# Nanobody variants against a Streptomyces polyketide cyclase

The target is a polyketide cyclase from Streptomyces.

Target sequence: MAQWNRLVKAPPEDVWSVLSDGRLYSRFVVGTHDTWEEDGKWPAPGAELGFVLKLGPKSYRGRTTSRICEPGRRLELEAKTDLGTARIAFRLEPWGDDTLVIVDEHPLRGPAARWHNTAVDALTRLRHRGMLARLEEVATARGRGAGRGRGADRERGART

Starting nanobody, numbered sequentially along the chain: QLQLQESGPGLVKPSETLSLTCTVSGGSIRDDLYLWGWIRQPPGKGLEWIGHIVFIGLAAYNPSLENRVTISVDTSKNQFSLKLSSVTAADTAVYYCARIAVSPGGYILYDVRGQGTLVTVSS

Predicted complex (target, then binder):
């Protein structure tokens, strides 16, 4: 089990708009090259995304199924490849004008390398740290396109 | 194109420390998709996992070796290393460094491996 959290500098509706657009997952999920909506209406429970996971010289096609969807608050996914299956859970908690995003990942099937869990857990946490940073970038960019962005002038001023 | 190359002494005396370095070229060791690992194959036997490391320095080891093994990473040189202390003839093997891909759910696979280097433990 690997958990990570980040205070994402975007309101919950902007974060949710990213999680609810299945085509954006390749922009923030580490290792995916392409994502598309395959069945149902993402992220309704039972809806599916297809994705390509590239691991070294090999590519693996996978599916992600929405299992629990509480709009603006919680999304729980099940990611399947030929290598195995994992549950990934996002929770969104409002925090002032921002969002505390909490991600958890658990294996569901294929416990083949059980004695590797300590290092695998560490790498998974690193991926979640990187994923949540990218999620923030996508959410803030999407908010700017919709006219809800935080001012870039404030951020530049803080650097001077 | 990513390549891994083992280097180090091919002959080690019993009770001394086996020390190997893996140099990564054509890509960066600073990578959150991968672990960096060591495996070995004793003569006439199957492959044995020794351990692996995340680029930030967190390692995991085969329990049968963990009291004698240290894996470390030097990101400034794009290298990771193996030290195995108190060696005996049973540690004679071909040693490989590897990049280890990790899928969702924590499944591992060795996606790039070095050519291997024979290390003989002998007086």
């Amino acid at each position: 089990m690997a958990q990570w959290n980040r205070l994402v500098k975007a309101p919950p509706e902007d974060v949710w708009s990213v999680l609810s657009d299945g085509r954006l997952y390749s922009r923030f999920v580490v290792g995916t090259h392409d994502t598309w909506e395959e069945d149902g209406k993402w992220p309704a429970p039972g809806a599916e995304l297809g994705f390509v996971l590239k691991l070294g010289p090999k590519s693996y096609r996978g599916r992600t199924t929405s299992r629990i969807c509480e709009p603006g608050r919680r999304l729980e996914l099940e990611a399947k490849t030929d290598l195995g299956t994992a549950r990934i859970a996002f929770r969104l908690e409002p925090w002032g004008d921002d969002t505390l995003v909490i991600v958890d990942e658990h294996p569901l099937r294929g416990p083949a390398a059980r004695w590797h869990n300590t290092a695998v857990d560490a790498l998974t946490r690193l991926r979640h740290r990187g994923m949540l940073a990218r999620l923030e970038e996508v959410a803030t960019a999407r908010g700017r396109g919709a006219g809800r962005g935080r001012g870039a002038d404030r951020e530049r001023g803080a650097r001077t | 194109q990513l390549q891994l190359q083992e280097s180090g002494p091919g002959l080690v005396k019993p009770s001394e420390t086996l020390s190997l370095t893996c140099t990564v070229s054509g890509g960066s060791i600073r990578d959150d998709l991968y672990l960096w690992g060591w495996i070995r194959q004793p003569p006439g036997k199957g492959l044995e996992w020794i351990g692996h490391i995340v680029f930030i320095g967190l390692a995991a080891y085969n329990p049968s070796l963990e009291n004698r093994v240290t894996i470390s990473v030097d990101t400034s040189k794009n290298q990771f290393s193996l030290k195995l202390s108190s060696v005996t003839a049973a540690d004679t093997a071909v040693y490989y460094c590897a990049r280890i891909a990790v899928s969702p759910g924590g499944y591992i696979l060795y996606d790039v491996r070095g050519q291997g280097t024979l290390v003989t433990v002998s007086s």

None of these binders has been made or assayed, so all structures and effects on binding are computed predictions.

## Mutant 1: Ile108Tyr

Ile108, in the binder's CDR3, only grazes target Ala113 and Val120. Replacing it with tyrosine is predicted to impair binding relative to the starting design, which remains the running best. The mutant cannot be placed reliably on the target, so the cause is uncertain, though the ring may be too bulky here.

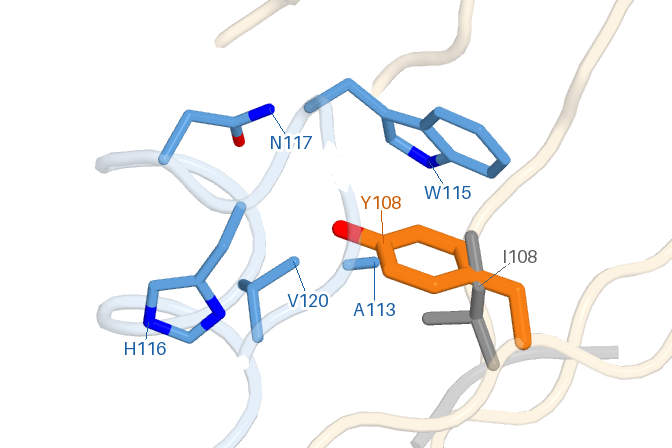
Ile108Tyr, with the old side chain in gray, the new one in orange, and target Ala113, Trp115, His116, Asn117 and Val120 in blue. In every panel, a dashed line is a polar contact in that particular model; a bond that most other predictions lack is treated as absent in the text.

## Mutant 2: Asp31Leu

Asp31 of CDR1 lies just within reach of target Leu123. Leucine leaves predicted binding essentially unchanged and is not kept. It makes the same marginal contact, suggesting that this position is too peripheral for a hydrophobic side chain to help.

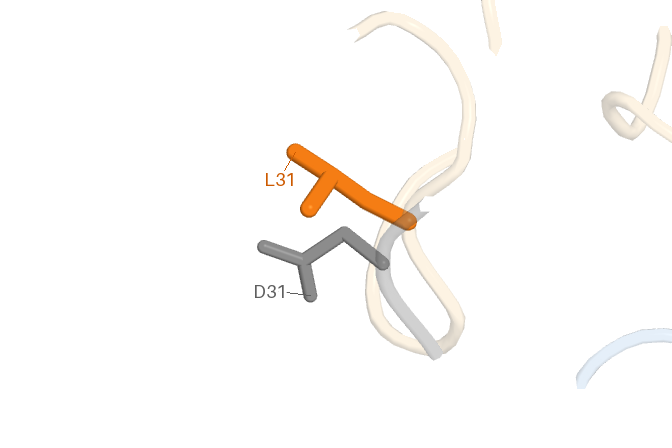
Asp31Leu, with no target residue near enough to be drawn.

## Mutant 3: Tyr107Gln

In CDR3, Tyr107 rests against target Leu83, Gly84 and Gly110 and hydrogen-bonds to the backbone of Arg109. With glutamine here, predicted binding is about the same, and the running best keeps tyrosine. Only the contact with target Leu83 survives, so the ring's other interactions may contribute less than they appear to.

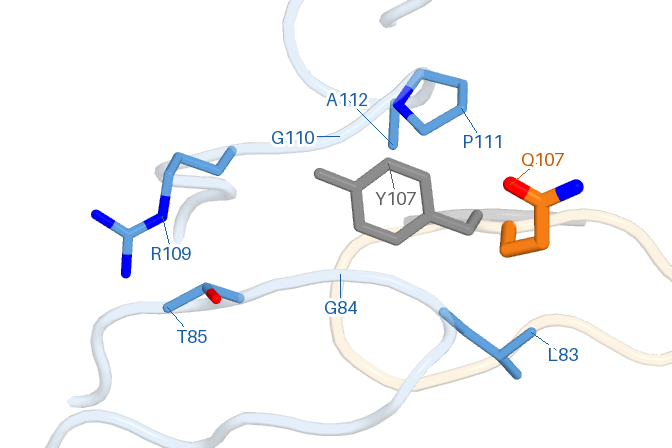
Tyr107Gln beside target Leu83, Gly84, Thr85, Arg109 and Gly110.

## Mutant 4: Asp111Asn

Asp111 of CDR3 sits against target Gly56 and Pro57, with a hydrogen bond to the Gly56 backbone. Its neutral counterpart, asparagine, is predicted to diminish binding and is set aside. No dependable model of the complex emerges to explain why. An amide on so short a side chain may present its hydrogen-bonding groups poorly to this loop.

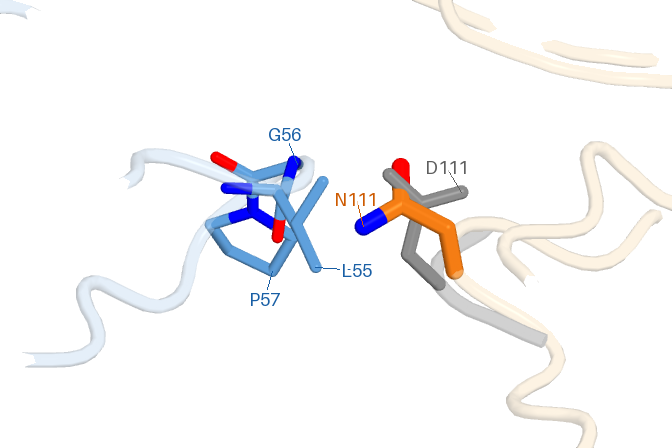
Asp111Asn, overlaid on the earlier design's pose, with target Leu55, Gly56 and Pro57.

## Mutant 5: Ser103Asn

Ser103 of CDR3 brushes target Leu53, Leu55, Leu83 and Arg127. The mutation to asparagine is predicted to impair binding, so the running best stands. How the mutant would sit is unclear, but a polar amide is plausibly a poor match for surroundings made largely of leucines.

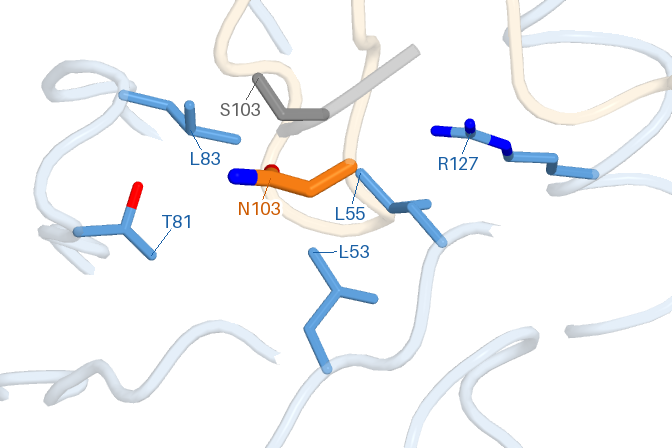
Ser103Asn among target Leu53, Leu55, Thr81, Leu83 and Arg127.

## Mutant 6: Phe55Tyr

The binder's Phe55, in CDR2, makes glancing contact with target Leu126. Adding a hydroxyl to give tyrosine is predicted to improve binding, and this mutant becomes the running best.

The ring now settles against target Leu126, as does binder Asp32. Elsewhere, binder Tyr107 gains a hydrogen bond to the backbone of target Thr85, while binder Asp111 loses its hydrogen bond and packing with target Gly56. The benefit may come from covering Leu126 with a ring whose tip tolerates water, or from these wider adjustments.

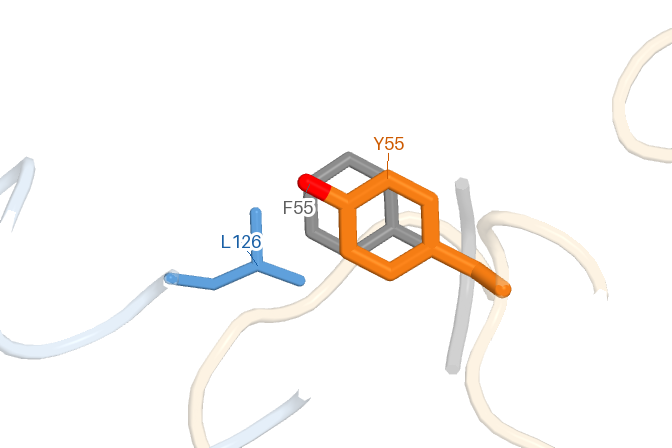
Phe55Tyr next to target Leu126.

## Mutant 7: Ser103Leu

Binder Ser103 still only skims target Leu53, Leu55, Leu83 and Arg127. Leucine in its place is predicted to boost binding, and it joins Tyr55 in the running best.

The new side chain nestles against target Leu55 and Leu83, and binder Leu33 now also reaches target Leu55. Leucine and asparagine are similar in size, so their opposite outcomes suggest that this patch rewards nonpolar character more than added volume.

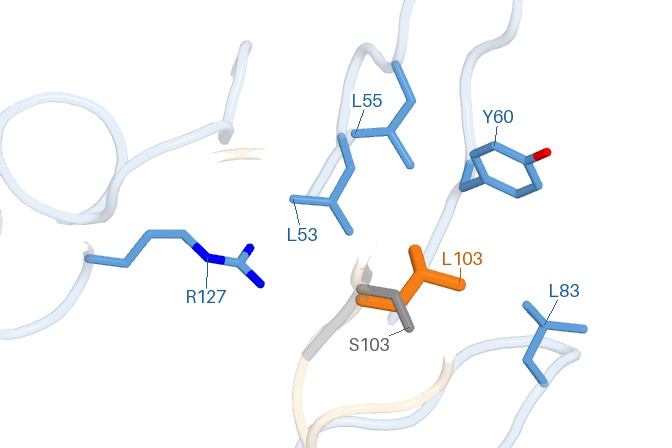
Ser103Leu among target Leu53, Leu55, Tyr60, Leu83 and Arg127.

## Mutant 8: His52Ser

In the running best, His52 of CDR2 hydrogen-bonds to target Asn117. Shortening it to serine is predicted to impair binding severely, and histidine stays.

Serine loses that bond and scarcely reaches target Ala119. The nanobody also shifts: its Asp32 and Gly105 lose their backbone hydrogen bonds to target Arg127 and Glu105, respectively, and its Leu35 leaves target Val120. Histidine therefore seems to help set the orientation of the whole binder.

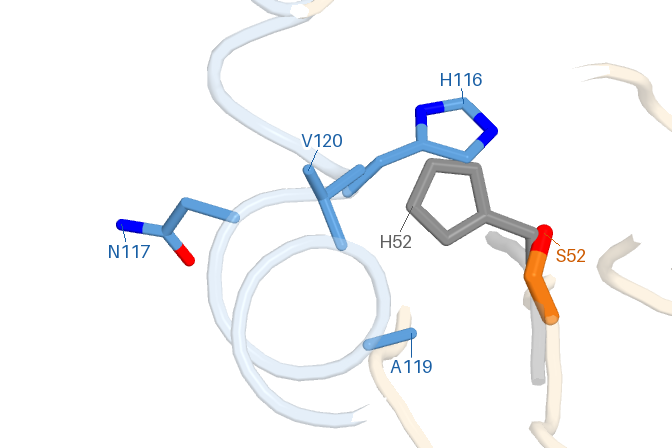
His52Ser near target His116, Asn117, Ala119 and Val120.

## Mutant 9: Asp111Gln

Binder Asp111 now has only a faint contact with target Leu55. Changing it to glutamine is predicted to improve binding, and the mutation is carried forward with Tyr55 and Leu103.

Gln111 lies against target Leu55 and hydrogen-bonds to its backbone, although binder Asp32 loses its packing against target Arg127. Asparagine also removes the charge yet fares worse, so glutamine's extra reach is the likelier explanation. The comparison is imperfect because the two mutations are made in different backgrounds.

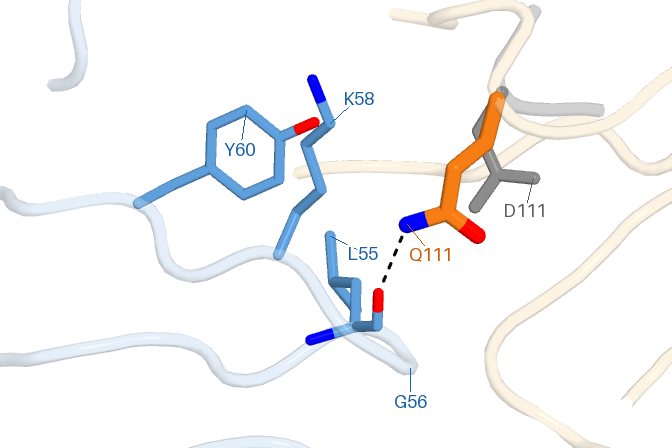
Asp111Gln beside target Leu55, Gly56, Lys58 and Tyr60.

## Mutant 10: Val54Leu

Val54 of CDR2 leans on Leu123 in a target helix. The larger leucine is predicted to diminish binding and is not adopted. It touches more of the helix, spanning Ala122, Leu123 and Leu126, so the contacts alone do not explain the result. Perhaps the compact valine fits with less strain.

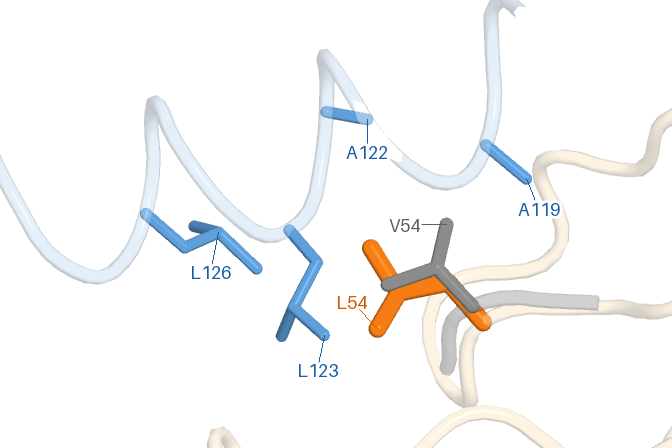
Val54Leu facing target Ala119, Ala122, Leu123 and Leu126.

## Mutant 11: Tyr34Asn

Tyr34 of CDR1 lies against target Leu55 and hydrogen-bonds to the backbone of Gly56. Substituting asparagine is predicted to diminish binding sharply, so tyrosine is retained. The mutant has no trustworthy placement on the target. Asparagine is probably too short to supply either the ring's packing or the hydroxyl's hydrogen bond.

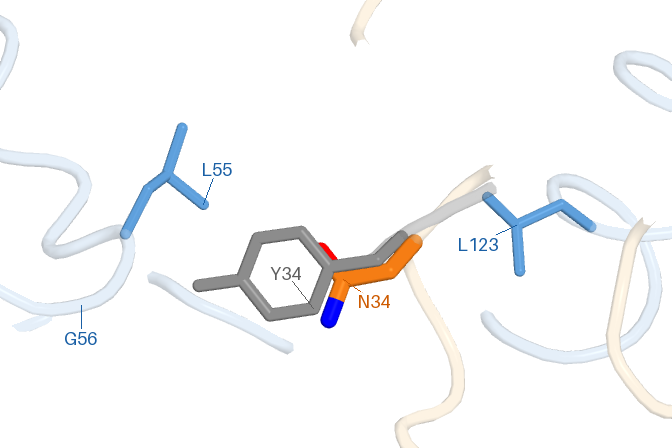
Tyr34Asn, overlaid on the earlier design's pose, with target Leu55, Gly56 and Leu123.

## Mutant 12: Pro104Ala

Pro104 of CDR3 presses against target Leu53. Alanine here is predicted to impair binding, leaving the running best unchanged.

It has only light contacts, with target Ala86, Ile88 and Glu105. Binder Ala101 gains contact with target Leu55 as binder Leu33 loses it, and binder Tyr107 picks up packing against target Thr85. These rearrangements suggest that proline holds the loop in shape as well as covering Leu53.

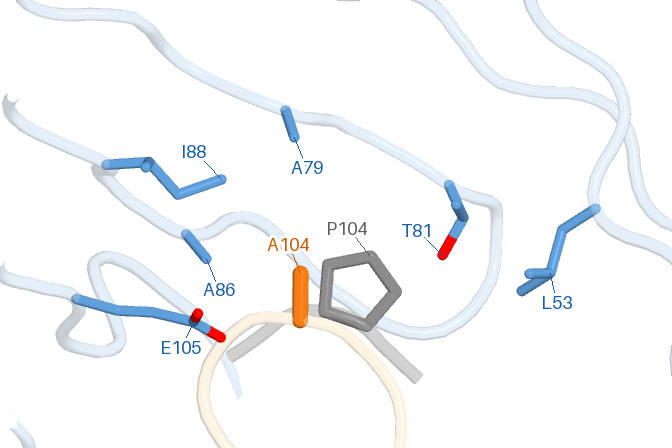
Pro104Ala among target Leu53, Ala79, Thr81, Ala86, Ile88 and Glu105.

## Mutant 13: Asp32Gly

Asp32 of CDR1 contacts target Leu126, and its backbone hydrogen-bonds to target Arg127. Removing the side chain is predicted to diminish binding, and the mutation is dropped.

Glycine loses the hydrogen bond and merely grazes target Leu123 and Arg127. A new contact between binder Leu103 and target Tyr60 apparently does not compensate. Glycine's flexibility may loosen the backbone that meets the arginine.

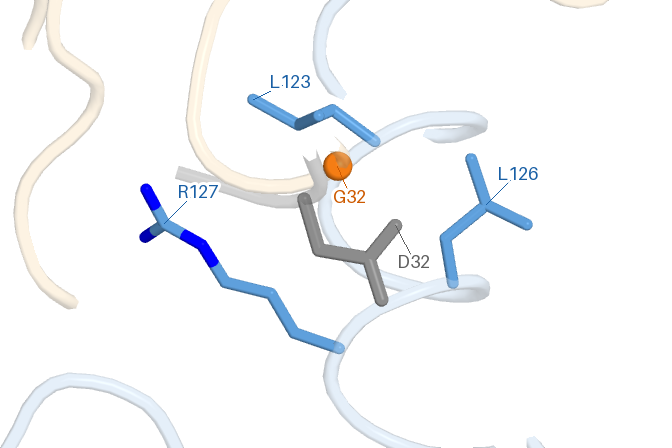
Asp32Gly near target Leu123, Leu126 and Arg127.

## Mutant 14: Leu58Val

Leu58 of CDR2 rests on target Ala122. Valine is predicted to make little difference to binding, so leucine remains. The smaller residue touches target Thr118 as well as Ala122, and binder Val54 gains contact with target Ala119. Either aliphatic side chain seems adequate here.

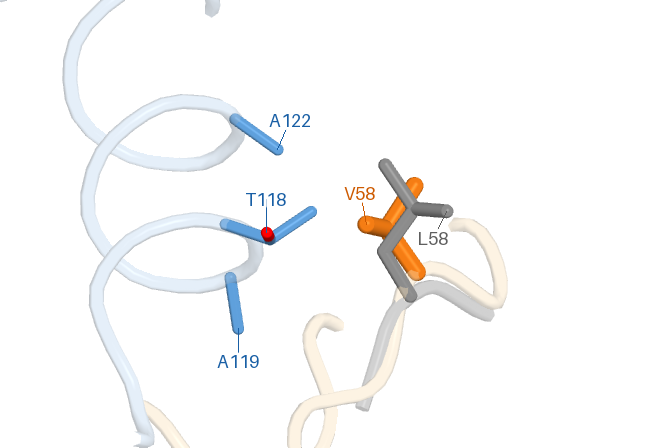
Leu58Val beside target Thr118, Ala119 and Ala122.

## Mutant 15: Asp32Phe

Binder Asp32, which touches target Leu126 and bonds through its backbone to target Arg127, this time becomes phenylalanine. The change is predicted to impair binding and is not kept.

The backbone bond persists, and the ring lies against target Val30, Leu126 and Arg127, so lost contacts cannot account for the outcome. Since glycine also fares worse, aspartate's negative charge near the arginine may be what both replacements lack.

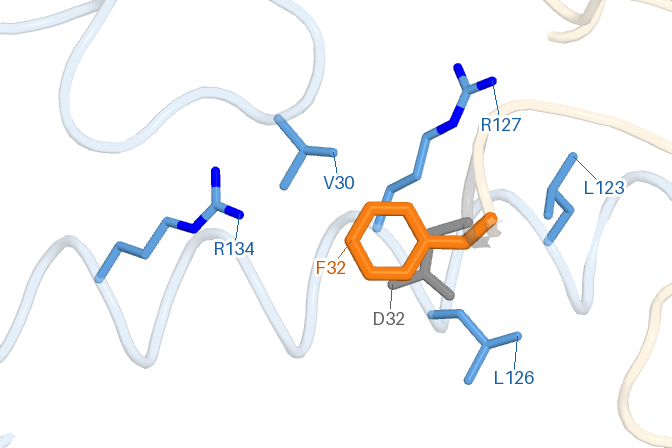
Asp32Phe with target Val30, Leu123, Leu126, Arg127 and Arg134.

## Mutant 16: Gly105Tyr

The backbone of Gly105 in CDR3 hydrogen-bonds to target Glu105. Introducing tyrosine is predicted to impair binding greatly, and glycine stays. No reliable bound arrangement is found. There is probably too little room for a ring against the target's strands, or the loop may need a backbone conformation that favors glycine.

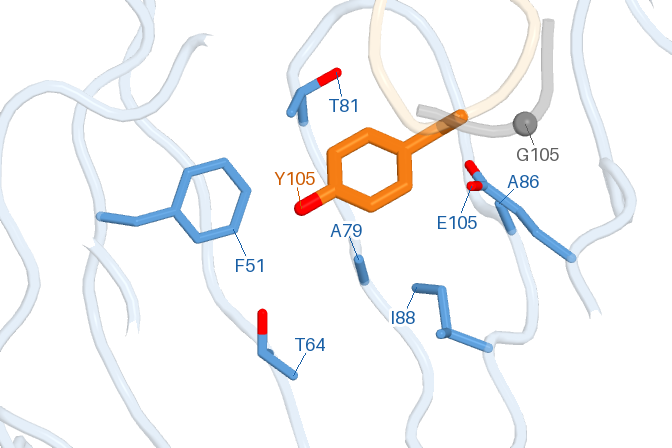
Gly105Tyr among target Phe51, Thr64, Ala79, Thr81, Ala86, Ile88 and Glu105.

## Mutant 17: Val102Ser

Val102 of CDR3 sits against target Leu123, with its backbone hydrogen-bonded to target Arg127. A swap to serine is predicted to diminish binding, so the running best holds.

Serine still touches Leu123, but both it and binder Asp32 lose their backbone bonds to Arg127. Valine's branched, nonpolar side chain may steady the loops around that arginine.

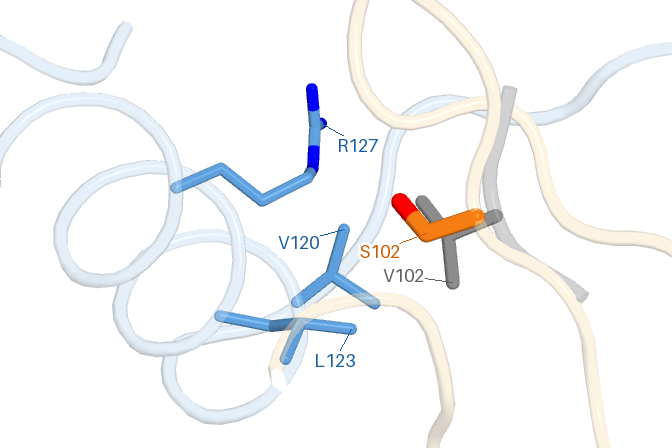
Val102Ser near target Val120, Leu123 and Arg127.

## The overall best design

Mutant 9, which combines Phe55Tyr, Ser103Leu and Asp111Gln, ranks highest. Together these mutations are predicted to improve binding greatly over the start, although confidence in the modelled interface is only moderate.

Final sequence: QLQLQESGPGLVKPSETLSLTCTVSGGSIRDDLYLWGWIRQPPGKGLEWIGHIVYIGLAAYNPSLENRVTISVDTSKNQFSLKLSSVTAADTAVYYCARIAVLPGGYILYQVRGQGTLVTVSS

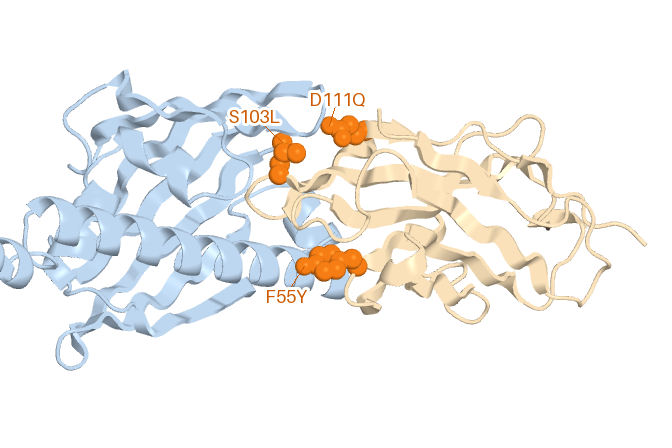
The final complex, with the target in pale blue, the binder in pale orange, and the side chains changed by Phe55Tyr, Ser103Leu and Asp111Gln as orange spheres.

## What this target wants from a binder

The predictions favor a binder that covers two leucine-rich surfaces. Around target Leu53, Leu55 and Leu83, they prefer a nonpolar leucine at binder position 103, proline at 104, and side chains long enough to both pack and hydrogen-bond to the target backbone: tyrosine at 34 and glutamine at 111. Along the helix bearing target Leu123 and Leu126, they prefer compact valines at binder positions 54 and 102 and tyrosine at 55.

Polar anchors appear to hold this packing in place. Binder His52 meets target Asn117, the backbone of binder Gly105 meets target Glu105, and the backbones of binder Asp32 and Val102 meet target Arg127.

The largest predicted losses come from shortening the binder's Tyr34 or His52 and from putting a ring at its Gly105. Also disfavored in the binder are asparagine at 103 or 111, glycine or phenylalanine at 32, leucine at 54, serine at 102, alanine at 104 and tyrosine at 108. Positions 31, 58 and 107 each tolerate the one replacement tried. Extra contact alone is a poor guide, since the larger side chains at 32 and 54 touch more of the target yet are predicted to bind less well.